# Binder design against an AcrR family transcriptional regulator from Thiohalophilus sp.

Target sequence: MNNKPNDNNRWRRRKESRPGEIIEAALELFVANGFNATRLEEVAKLAGVSKGTVYLYFDSKEDLFRAVVQQTIIPEIEKAEQRAAEFRGSQRELLTLLIQNWWNVVGKTRLAGIPKLMISEATNFPEVAEYYLDKVVNRVRKLIKNSILIGIEQGEFKSSDPIITTRLLVAPMLFAVIWEKSLAPFDSENYDLESYIQLHLSVFFDGISLNNV

Starting minibinder sequence: MDEPDAFEAIGDNYFEQIERNGSRLTLPNSGEVVEIDPLAYDDDDPGLLNIAEILFGDAYPGFDVDDPDQREMALFIVRALLRRMRRVRREAQ

Modelled complex:
């Protein structure tokens, strides 16, 4: 109808903006309360919509979690994959860049709550855990493993099992995140997380670099 | 209330009913009860237009399934209602 102004445009704009508003509310509650304890009614309330409106866009809490990861973490992995593919320099430089970028985007932000909740709740939500392993963990491991393999091939790194070496690189970073999101508020001891990261990288690369003298 | 707001409000009422009564929906103006089998339809089923006509024909005065904008909004909501009915059934065992 020619005299019906902008109703279809408003519906389409609403369809475009509503998912993001609901996803943002879900992220807040998942990080603050965990996956199991978050109810879709609470997400709806925080987003300023009815529970019914949440169901227009998301079939379940699991579907909503996948959308949260797709909107927040997945784009950063894609950027990291492209950066690694285009990178020209040593593999030590690349791995340092990847670790520091992850820290800046995930580790020191509210997004650190996502890996923490996955570790604490994965066994109760296997479909969510499998999604996270497939779309996040395995992609990150592949990036790091490929860099380690290239470094070994080019003589930059000592020969080693790249699967074990990848885990050795990432485990202290992951544990720092878990600690900061769980026990750190109760801990009287303080330390500088940036210094922790730098020392870890120094020890790691000193341990795996080929000795050229 | 504009048309998209009205359609969302109608959808909200039916979603609330699904939480209480599963696939038995009471039409808001006539009071007629409709039982929908959500397993009988996938998202591309032409029968979804009949469901849209039943649910929105009662709830929205002047609903016109031949209006492309109204049809799009109604079908979007109907598909979501059926998905929710299927999930509620699975969770109820």
């Amino acid at each position: 109808m020619n005299n019906k102004p902008n109703d279809n445009n408003r519906w389409r704009r609403r369809k475009e903006s509503r998912p993001g508003e609901i996803i943002e509310a879900a992220l807040e509650l998942f990080v603050a309360n965990g996956f199991n304890a978050t109810r879709l009614e609470e997400v709806a309330k925080l987003a300023g919509v009815s529970k019914g409106t949440v169901y227009l866009y998301f079939d379940s809490k699991e579907d909503l979690f996948r959308a949260v990861v797709q909107q927040t973490i997945i784009p950063e992995i894609e950027k990291a994959e492209q950066r690694a593919a285009e990178f020209r320099g040593s593999q030590r430089e690349l791995l340092t860049l990847l670790i520091q970028n992850w820290w800046n985007v995930v580790g020191k932000t509210r997004l650190a709550g996502i890996p923490k909740l996955m570790i604490s709740e994965a066994t109760n939500f296997p479909e969510v855990a499998e999604y996270y392993l497939d779309k996040v963990v395995n992609r990150v491991r592949k990036l790091i493993k490929n860099s380690i393999l290239i470094g070994i091939e080019q003589g930059e790194f000592k020969s080693s099992d790249p699967i074990i070496t990848t885990r050795l690189l990432v485990a202290p970073m992951l544990f720092a995140v878990i600690w900061e999101k769980s026990l750190a508020p109760f801990d009287s001891e303080n330390y500088d997380l940036e210094s922790y990261i730098q020392l870890h990288l120094s020890v790691f690369f000193d341990g795996i670099s080929l000795n050229n003298v | 209330m504009d048309e998209p707001d009205a359609f969302e409000a109608i959808g909200d009422n039916y979603f609330e009913q699904i939480e209480r009564n599963g696939s038995r929906l009471t039409l808001p103006n006539s009071g007629e009860v409709v039982e929908i089998d959500p397993l009988a339809y996938d998202d591309d089923d032409p029968g979804l237009l009949n469901i849209a006509e039943i649910l929105f024909g009662d709830a929205y005065p002047g609903f016109d399934v031949d209006d492309p904008d109204q049809r799009e909004m109604a079908l979007f909501i109907v598909r979501a209602l059926l998905r929710r009915m299927r999930r509620v059934r699975r969770e109820a065992q």

All structures and effects described here come from computation, and none has been measured in an experiment.

## 1. Asp5, Arg83 and Arg87

The binder receives glutamate in place of Asp5, methionine in place of Arg83 and threonine in place of Arg87. Against the starting sequence, which serves as the working design, this is computed to be strongly unfavorable.

Asp5, in helix 1, forms salt bridges with target Arg10 and Arg14. In helix 3, Arg83 pairs with target Asp59 and Arg87 rests against target Ser60. The variant has no reliable pose. Losing the charge opposite Asp59 may contribute, but the three effects cannot be separated.

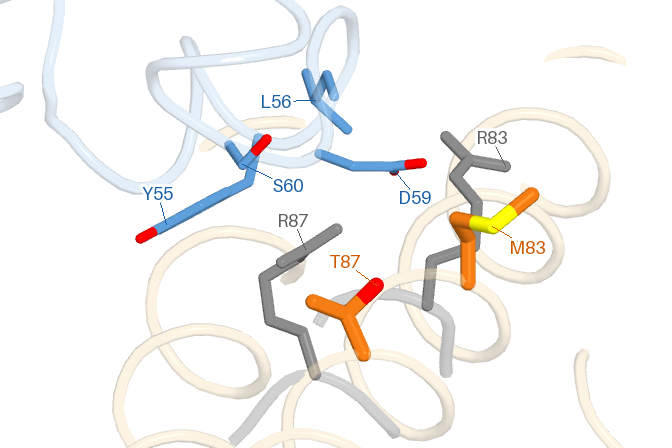
Methionine in place of Arg83 and threonine in place of Arg87 near target Asp59 and Ser60, with old side chains gray, new ones orange and target residues blue. In every panel, a dashed line is a polar contact in that particular model; only those that persist from model to model count as bonds in the text.

## 2. Phe15

Aspartate in place of Phe15 is computed to be highly unfavorable. The helix 1 phenylalanine lies against target Gly52, Tyr55 and Leu56, and without it the binder cannot be placed with confidence. A short, charged side chain probably covers this largely nonpolar patch poorly and is costly to strip of water.

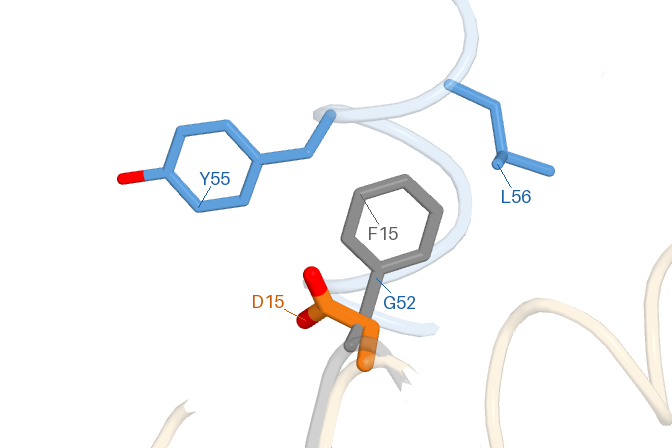
Aspartate in place of Phe15, with target Gly52, Tyr55 and Leu56.

## 3. Ala80

With glutamine in place of Ala80, the change is computed to be very unfavorable. This helix 3 alanine touches target Leu56, while the variant yields no dependable complex. The helix may approach the target too closely here to admit a longer side chain.

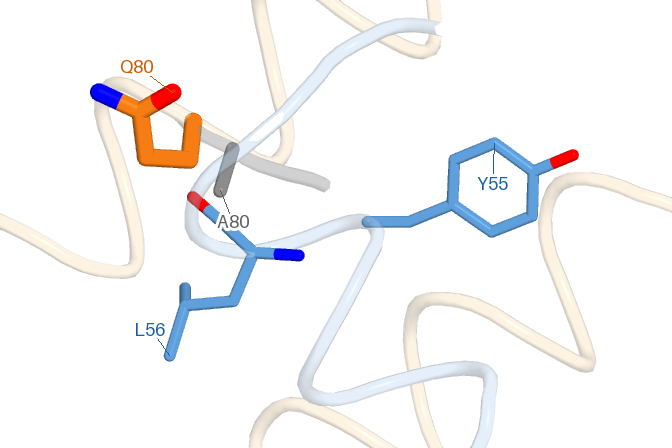
Glutamine in place of Ala80, beside target Tyr55 and Leu56.

## 4. Glu19

This design has phenylalanine in place of Glu19, a replacement computed to be strongly unfavorable. The glutamate, in helix 1, only grazes target Tyr55, yet the variant's position on the target becomes uncertain. So light a contact does not explain the size of the loss.

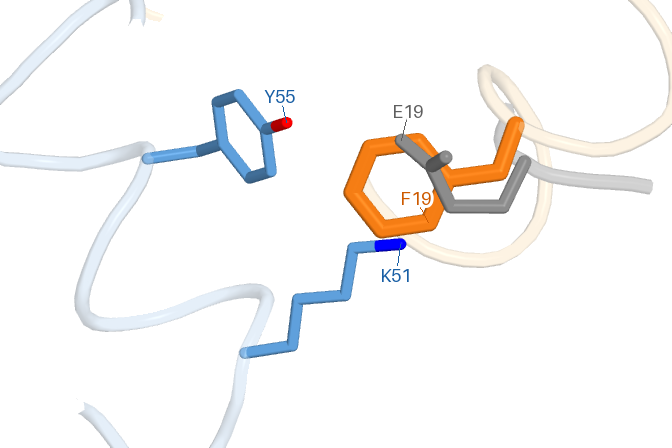
Phenylalanine in place of Glu19, near target Lys51 and Tyr55.

## 5. Ala80

Isoleucine in place of Ala80 is computed to be unfavorable by a wide margin. No trustworthy arrangement succeeds the alanine's contact with target Leu56. Isoleucine should suit a leucine neighbor chemically, so its sharing glutamine's outcome suggests that size is the constraint.

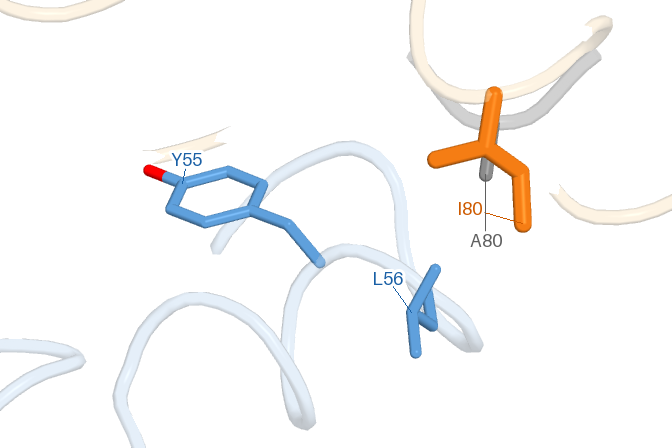
Isoleucine in place of Ala80, beside target Tyr55 and Leu56.

## 6. Gln70, Ile77 and Arg84

Helix 3 takes glycine in place of Gln70, lysine in place of Ile77 and leucine in place of Arg84. Together they are computed to be highly unfavorable.

In the working design, Gln70 brushes target Lys4, Ile77 contacts target Leu56, and Arg84 lies along target Tyr55 and hydrogen-bonds to it. The variant has no convincing fit. A charge beside Leu56, a lost hydrogen bond and a helix loosened by glycine are all possible causes.

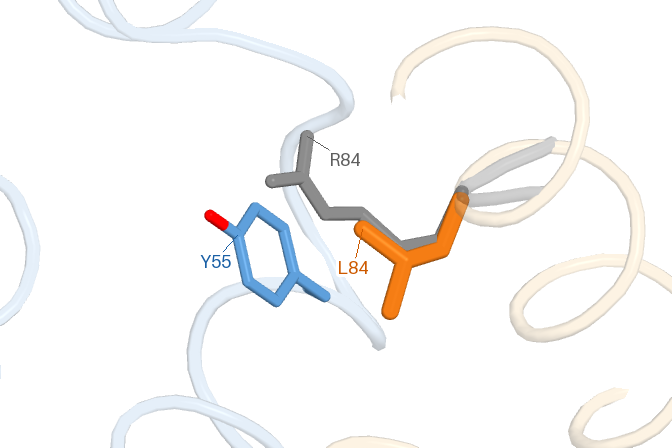
Leucine in place of Arg84 near target Tyr55, with the variant laid onto the working design's pose.

## 7. Glu3, Met73 and Phe76

The combination of glutamine in place of Glu3, glycine in place of Met73 and tyrosine in place of Phe76 is computed to be very unfavorable.

Glu3, in helix 1, pairs with target Lys4 but also sits near the like-charged target Asp7. In helix 3, Met73 touches target Trp11, and Phe76 nestles among target Trp11, Lys15, Leu56 and Tyr57. The variant's placement is unresolved. Glycine offers Trp11 no side chain and tyrosine's hydroxyl may crowd its neighbors, though neither is tested alone.

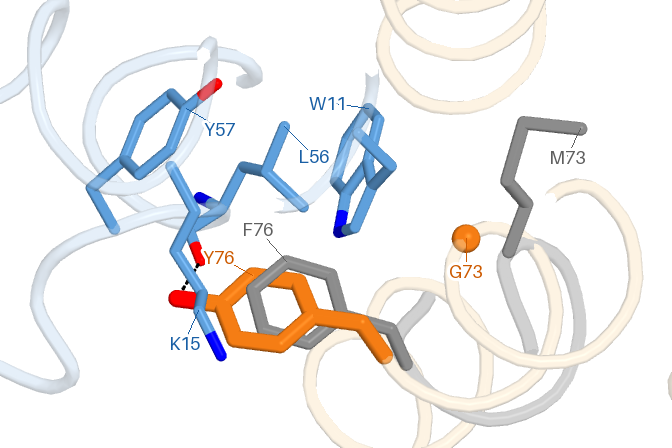
Tyrosine in place of Phe76 and glycine in place of Met73, with target Trp11, Lys15, Leu56 and Tyr57.

## 8. Met73

Valine in place of Met73 is computed to be favorable, and this variant becomes the working design.

Valine keeps the contact with target Trp11. Elsewhere, binder Glu8 gains a hydrogen bond to Trp11, while binder Glu72 and the backbone of Asp69 gain hydrogen bonds to target Asn8. Binder Glu3 no longer sits close to target Asp7. In exchange, binder Asp12 loses its hydrogen bond to the target Thr53 backbone, and Arg87 leaves target Ser60. A more compact nonpolar side chain may let the binder settle better against the helix carrying Asn8 and Trp11.

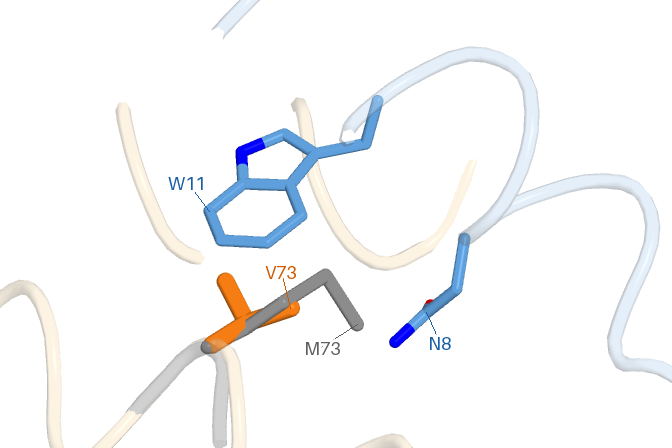
Valine in place of Met73, with target Asn8 and Trp11.

## 9. Val73

Alanine in place of Val73 is computed to be strongly unfavorable. Valine's contact with target Trp11 gives way to a complex too uncertain to interpret. Since methionine and valine both support a pose, a lone methyl group is probably too small to cover the tryptophan ring.

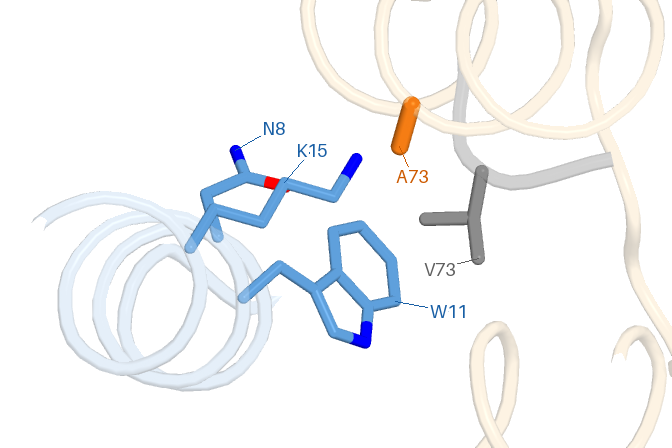
Alanine in place of Val73, near target Asn8, Trp11 and Lys15.

## 10. Glu3, Phe76 and Arg87

Here the binder has aspartate in place of Glu3, aspartate in place of Phe76 and leucine in place of Arg87. The result is computed to be highly unfavorable.

In the working design, Glu3 forms a salt bridge with target Lys4, and Arg87 now forms one with target Glu62. The variant finds no credible pose. Exchanging the Phe76 ring for a charge beside target Trp11, Leu56 and Tyr57 is a plausible cause, but either of the other replacements could also matter.

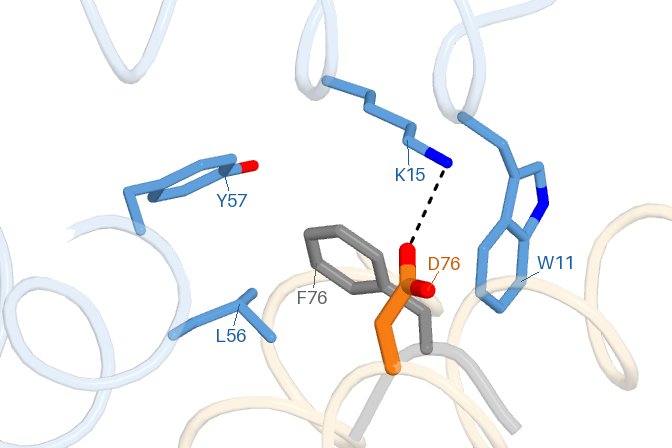
Aspartate in place of Phe76, among target Trp11, Lys15, Leu56 and Tyr57.

## 11. Glu3, Asp12 and Arg87

Isoleucine in place of Glu3, lysine in place of Asp12 and glutamine in place of Arg87 are jointly computed to be very unfavorable.

These remove the charges that pair with target Lys4 and Glu62, along with the helix 1 aspartate that hydrogen-bonds to target Ser50. No reliable complex emerges. Lysine cannot accept a hydrogen bond as aspartate does and brings positive charge toward an already basic surface, though its share of the loss is unknown.

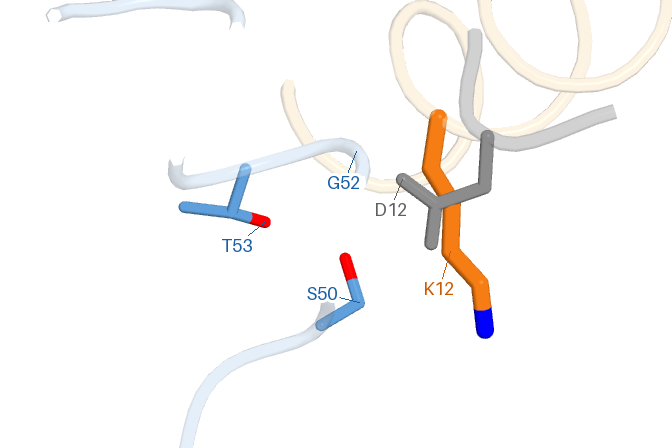
Lysine in place of Asp12, near target Ser50, Gly52 and Thr53.

## 12. Asp2

With phenylalanine in place of Asp2, the effect is computed to be unfavorable. The aspartate, in the loop at the binder's N-terminus, forms a salt bridge with target Arg10 while touching the like-charged target Asp7. Phenylalanine only skims target Asp7 and Asn8. The salt bridge appears to be worth more than relief from the nearby repulsion.

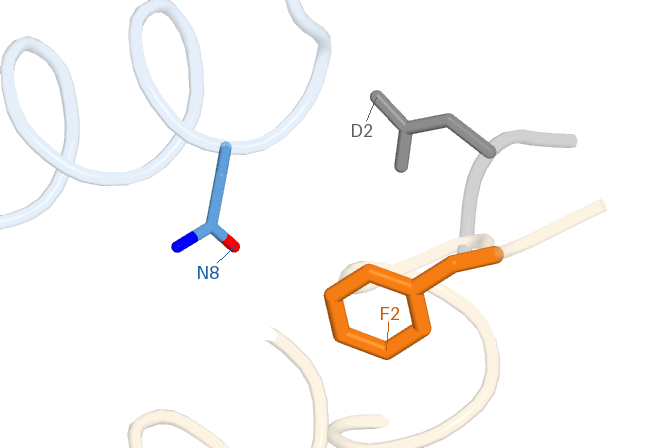
Phenylalanine in place of Asp2 near target Asn8, with the old binder laid onto the new pose.

## 13. Glu19, Gln70 and Ala80

This design combines glutamine in place of Glu19, tyrosine in place of Gln70 and valine in place of Ala80. It is computed to be unfavorable by a large margin.

Glu19 and Gln70 make only glancing contact with target Tyr55 and Lys4, respectively, while Ala80 sits against target Leu56. The variant cannot be positioned reliably. Crowding at position 80 would fit designs 3 and 5, although valine is not isolated here.

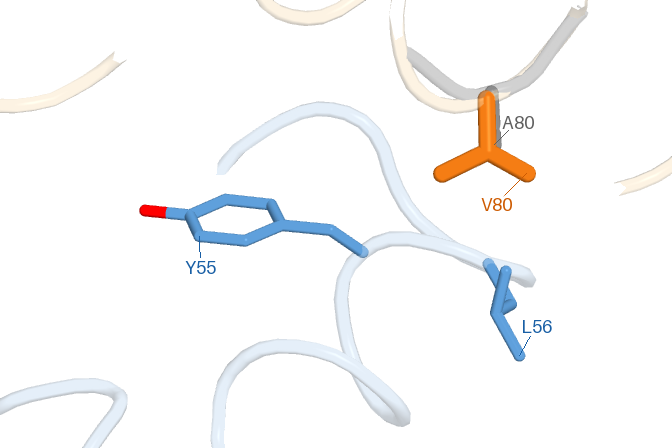
Valine in place of Ala80 near target Tyr55 and Leu56, with the variant laid onto the working design's pose.

## 14. Asp42, Asn50 and Arg87

The binder receives serine in place of Asp42, glutamine in place of Asn50 and histidine in place of Arg87. The set is computed to be strongly favorable, and all three are carried into the working design.

Binder positions 42, in a loop, and 50, in helix 2, make no consistent target contact before or after. Position 87 trades its salt bridge with target Glu62 for contact with target Ser60. Meanwhile, binder Glu19 gains a salt bridge with target Lys51 and a hydrogen bond to target Tyr55. These polar links may underlie the gain, perhaps through a small shift in seating, but no single replacement can be credited.

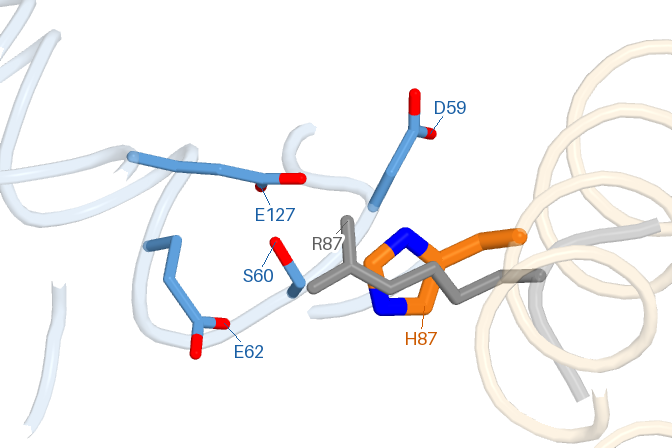
Histidine in place of Arg87, with target Asp59, Ser60, Glu62 and Glu127.

## 15. Glu8, Glu19 and His87

Taken together, isoleucine in place of Glu8, aspartate in place of Glu19 and arginine in place of His87 are computed to be highly unfavorable.

Glu8, in helix 1, hydrogen-bonds to target Trp11, pairs with target Arg18 and touches target Leu56. Isoleucine can make neither polar link. Aspartate at position 19 may fall short of target Lys51 and Tyr55, and the histidine beside target Ser60 is gone too. With no dependable pose, these explanations remain open.

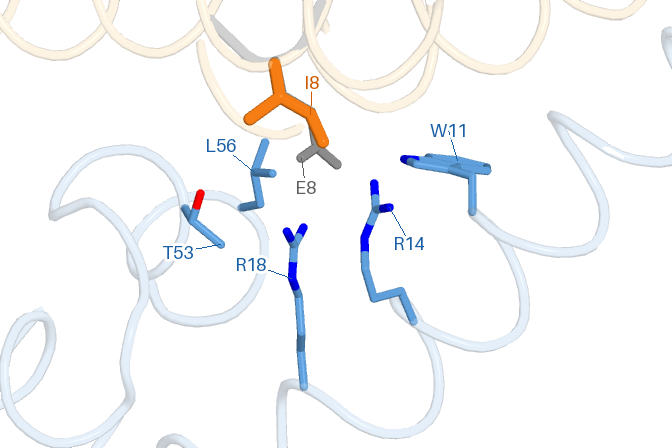
Isoleucine in place of Glu8 near target Trp11, Arg18 and Leu56, with the variant laid onto the working design's pose.

## 16. Glu8, Val73 and Arg83

A design with glutamine in place of Glu8, proline in place of Val73 and tyrosine in place of Arg83 is computed to be very unfavorable.

Its arrangement on the target is uncertain. Glutamine lacks the charge that pairs with target Arg18, and proline may distort helix 3 beside target Trp11. Tyrosine displaces an arginine that forms a salt bridge with target Asp59 and a hydrogen bond to the target Leu56 backbone. Any of these could contribute.

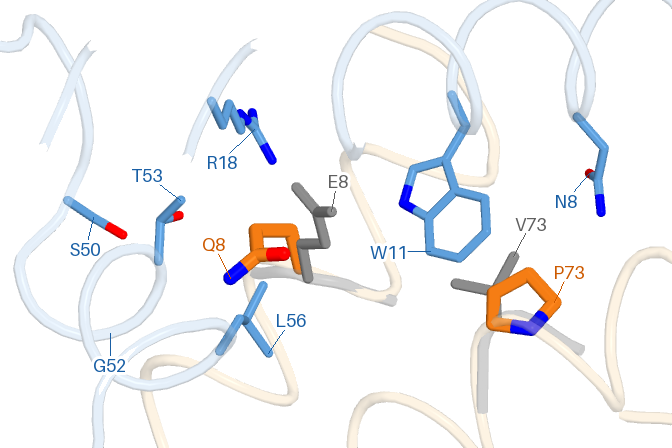
Glutamine in place of Glu8 and proline in place of Val73 near target Asn8, Trp11 and Arg18, with the variant laid onto the working design's pose.

## 17. Asn13

Aspartate in place of Asn13 is computed to be about neutral, and the working design keeps asparagine. Neither side chain makes lasting contact with the target from this helix 1 position, which probably explains why the added charge matters little.

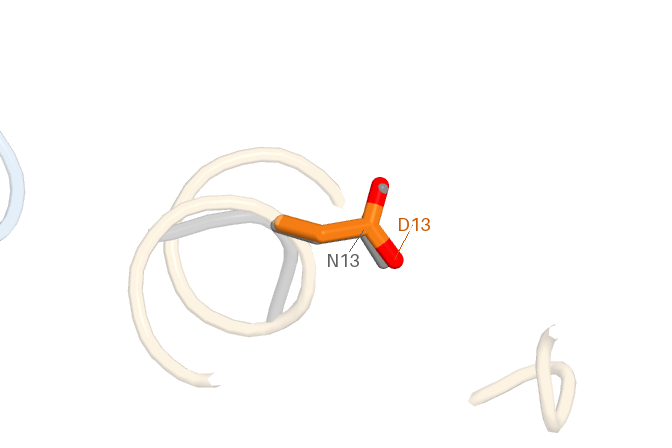
Aspartate in place of Asn13, with no target residue close enough to be drawn.

## The final design

Design 14 is the best overall and is computed to be strongly favorable relative to the start, with a confidently modelled interface. It carries Ser42, Gln50, Val73 and His87.

Final sequence: MDEPDAFEAIGDNYFEQIERNGSRLTLPNSGEVVEIDPLAYSDDDPGLLQIAEILFGDAYPGFDVDDPDQREVALFIVRALLRRMRHVRREAQ

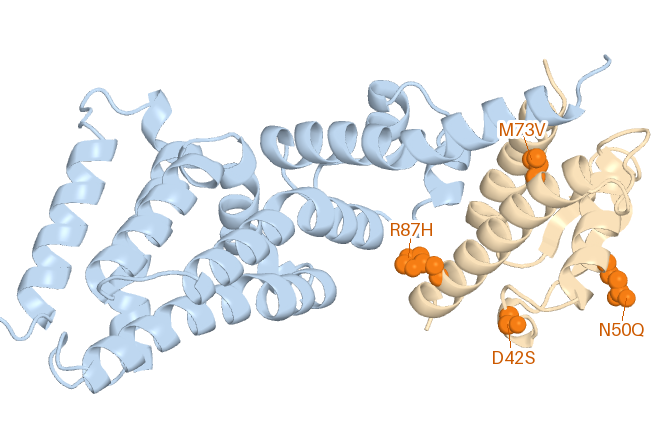
The whole final complex, with the target pale blue, the binder pale orange and side chains that differ from the start as orange spheres.

## What the predictions favor

The predictions favor a nonpolar center, supplied by binder helices 1 and 3, over target Trp11, Tyr55, Leu56 and Tyr57. The best design has phenylalanine at binder positions 15 and 76 and isoleucine at 77. Position 73 does best with compact valine, and position 80 with alanine.

Around that center, they favor complementary polar groups. Binder Asp2, Asp5, Glu8, Glu19 and Glu72 meet target Arg10, Arg14, Arg18, Lys51 and Arg12, respectively, and binder Asp12 hydrogen-bonds to target Ser50. Binder Arg83 and Arg84 engage target Asp59 and Tyr55, with His87 beside target Ser60. Among these polar positions, only 2 and 19 are tested singly.

The replacements to avoid, according to single changes, are aspartate at binder position 15, alanine at 73, larger side chains at 80 and phenylalanine at 2 or 19. Combined changes also argue, less firmly, against charges at 76 or 77, glycine or proline in helix 3, and removing the charges at 8 or 83.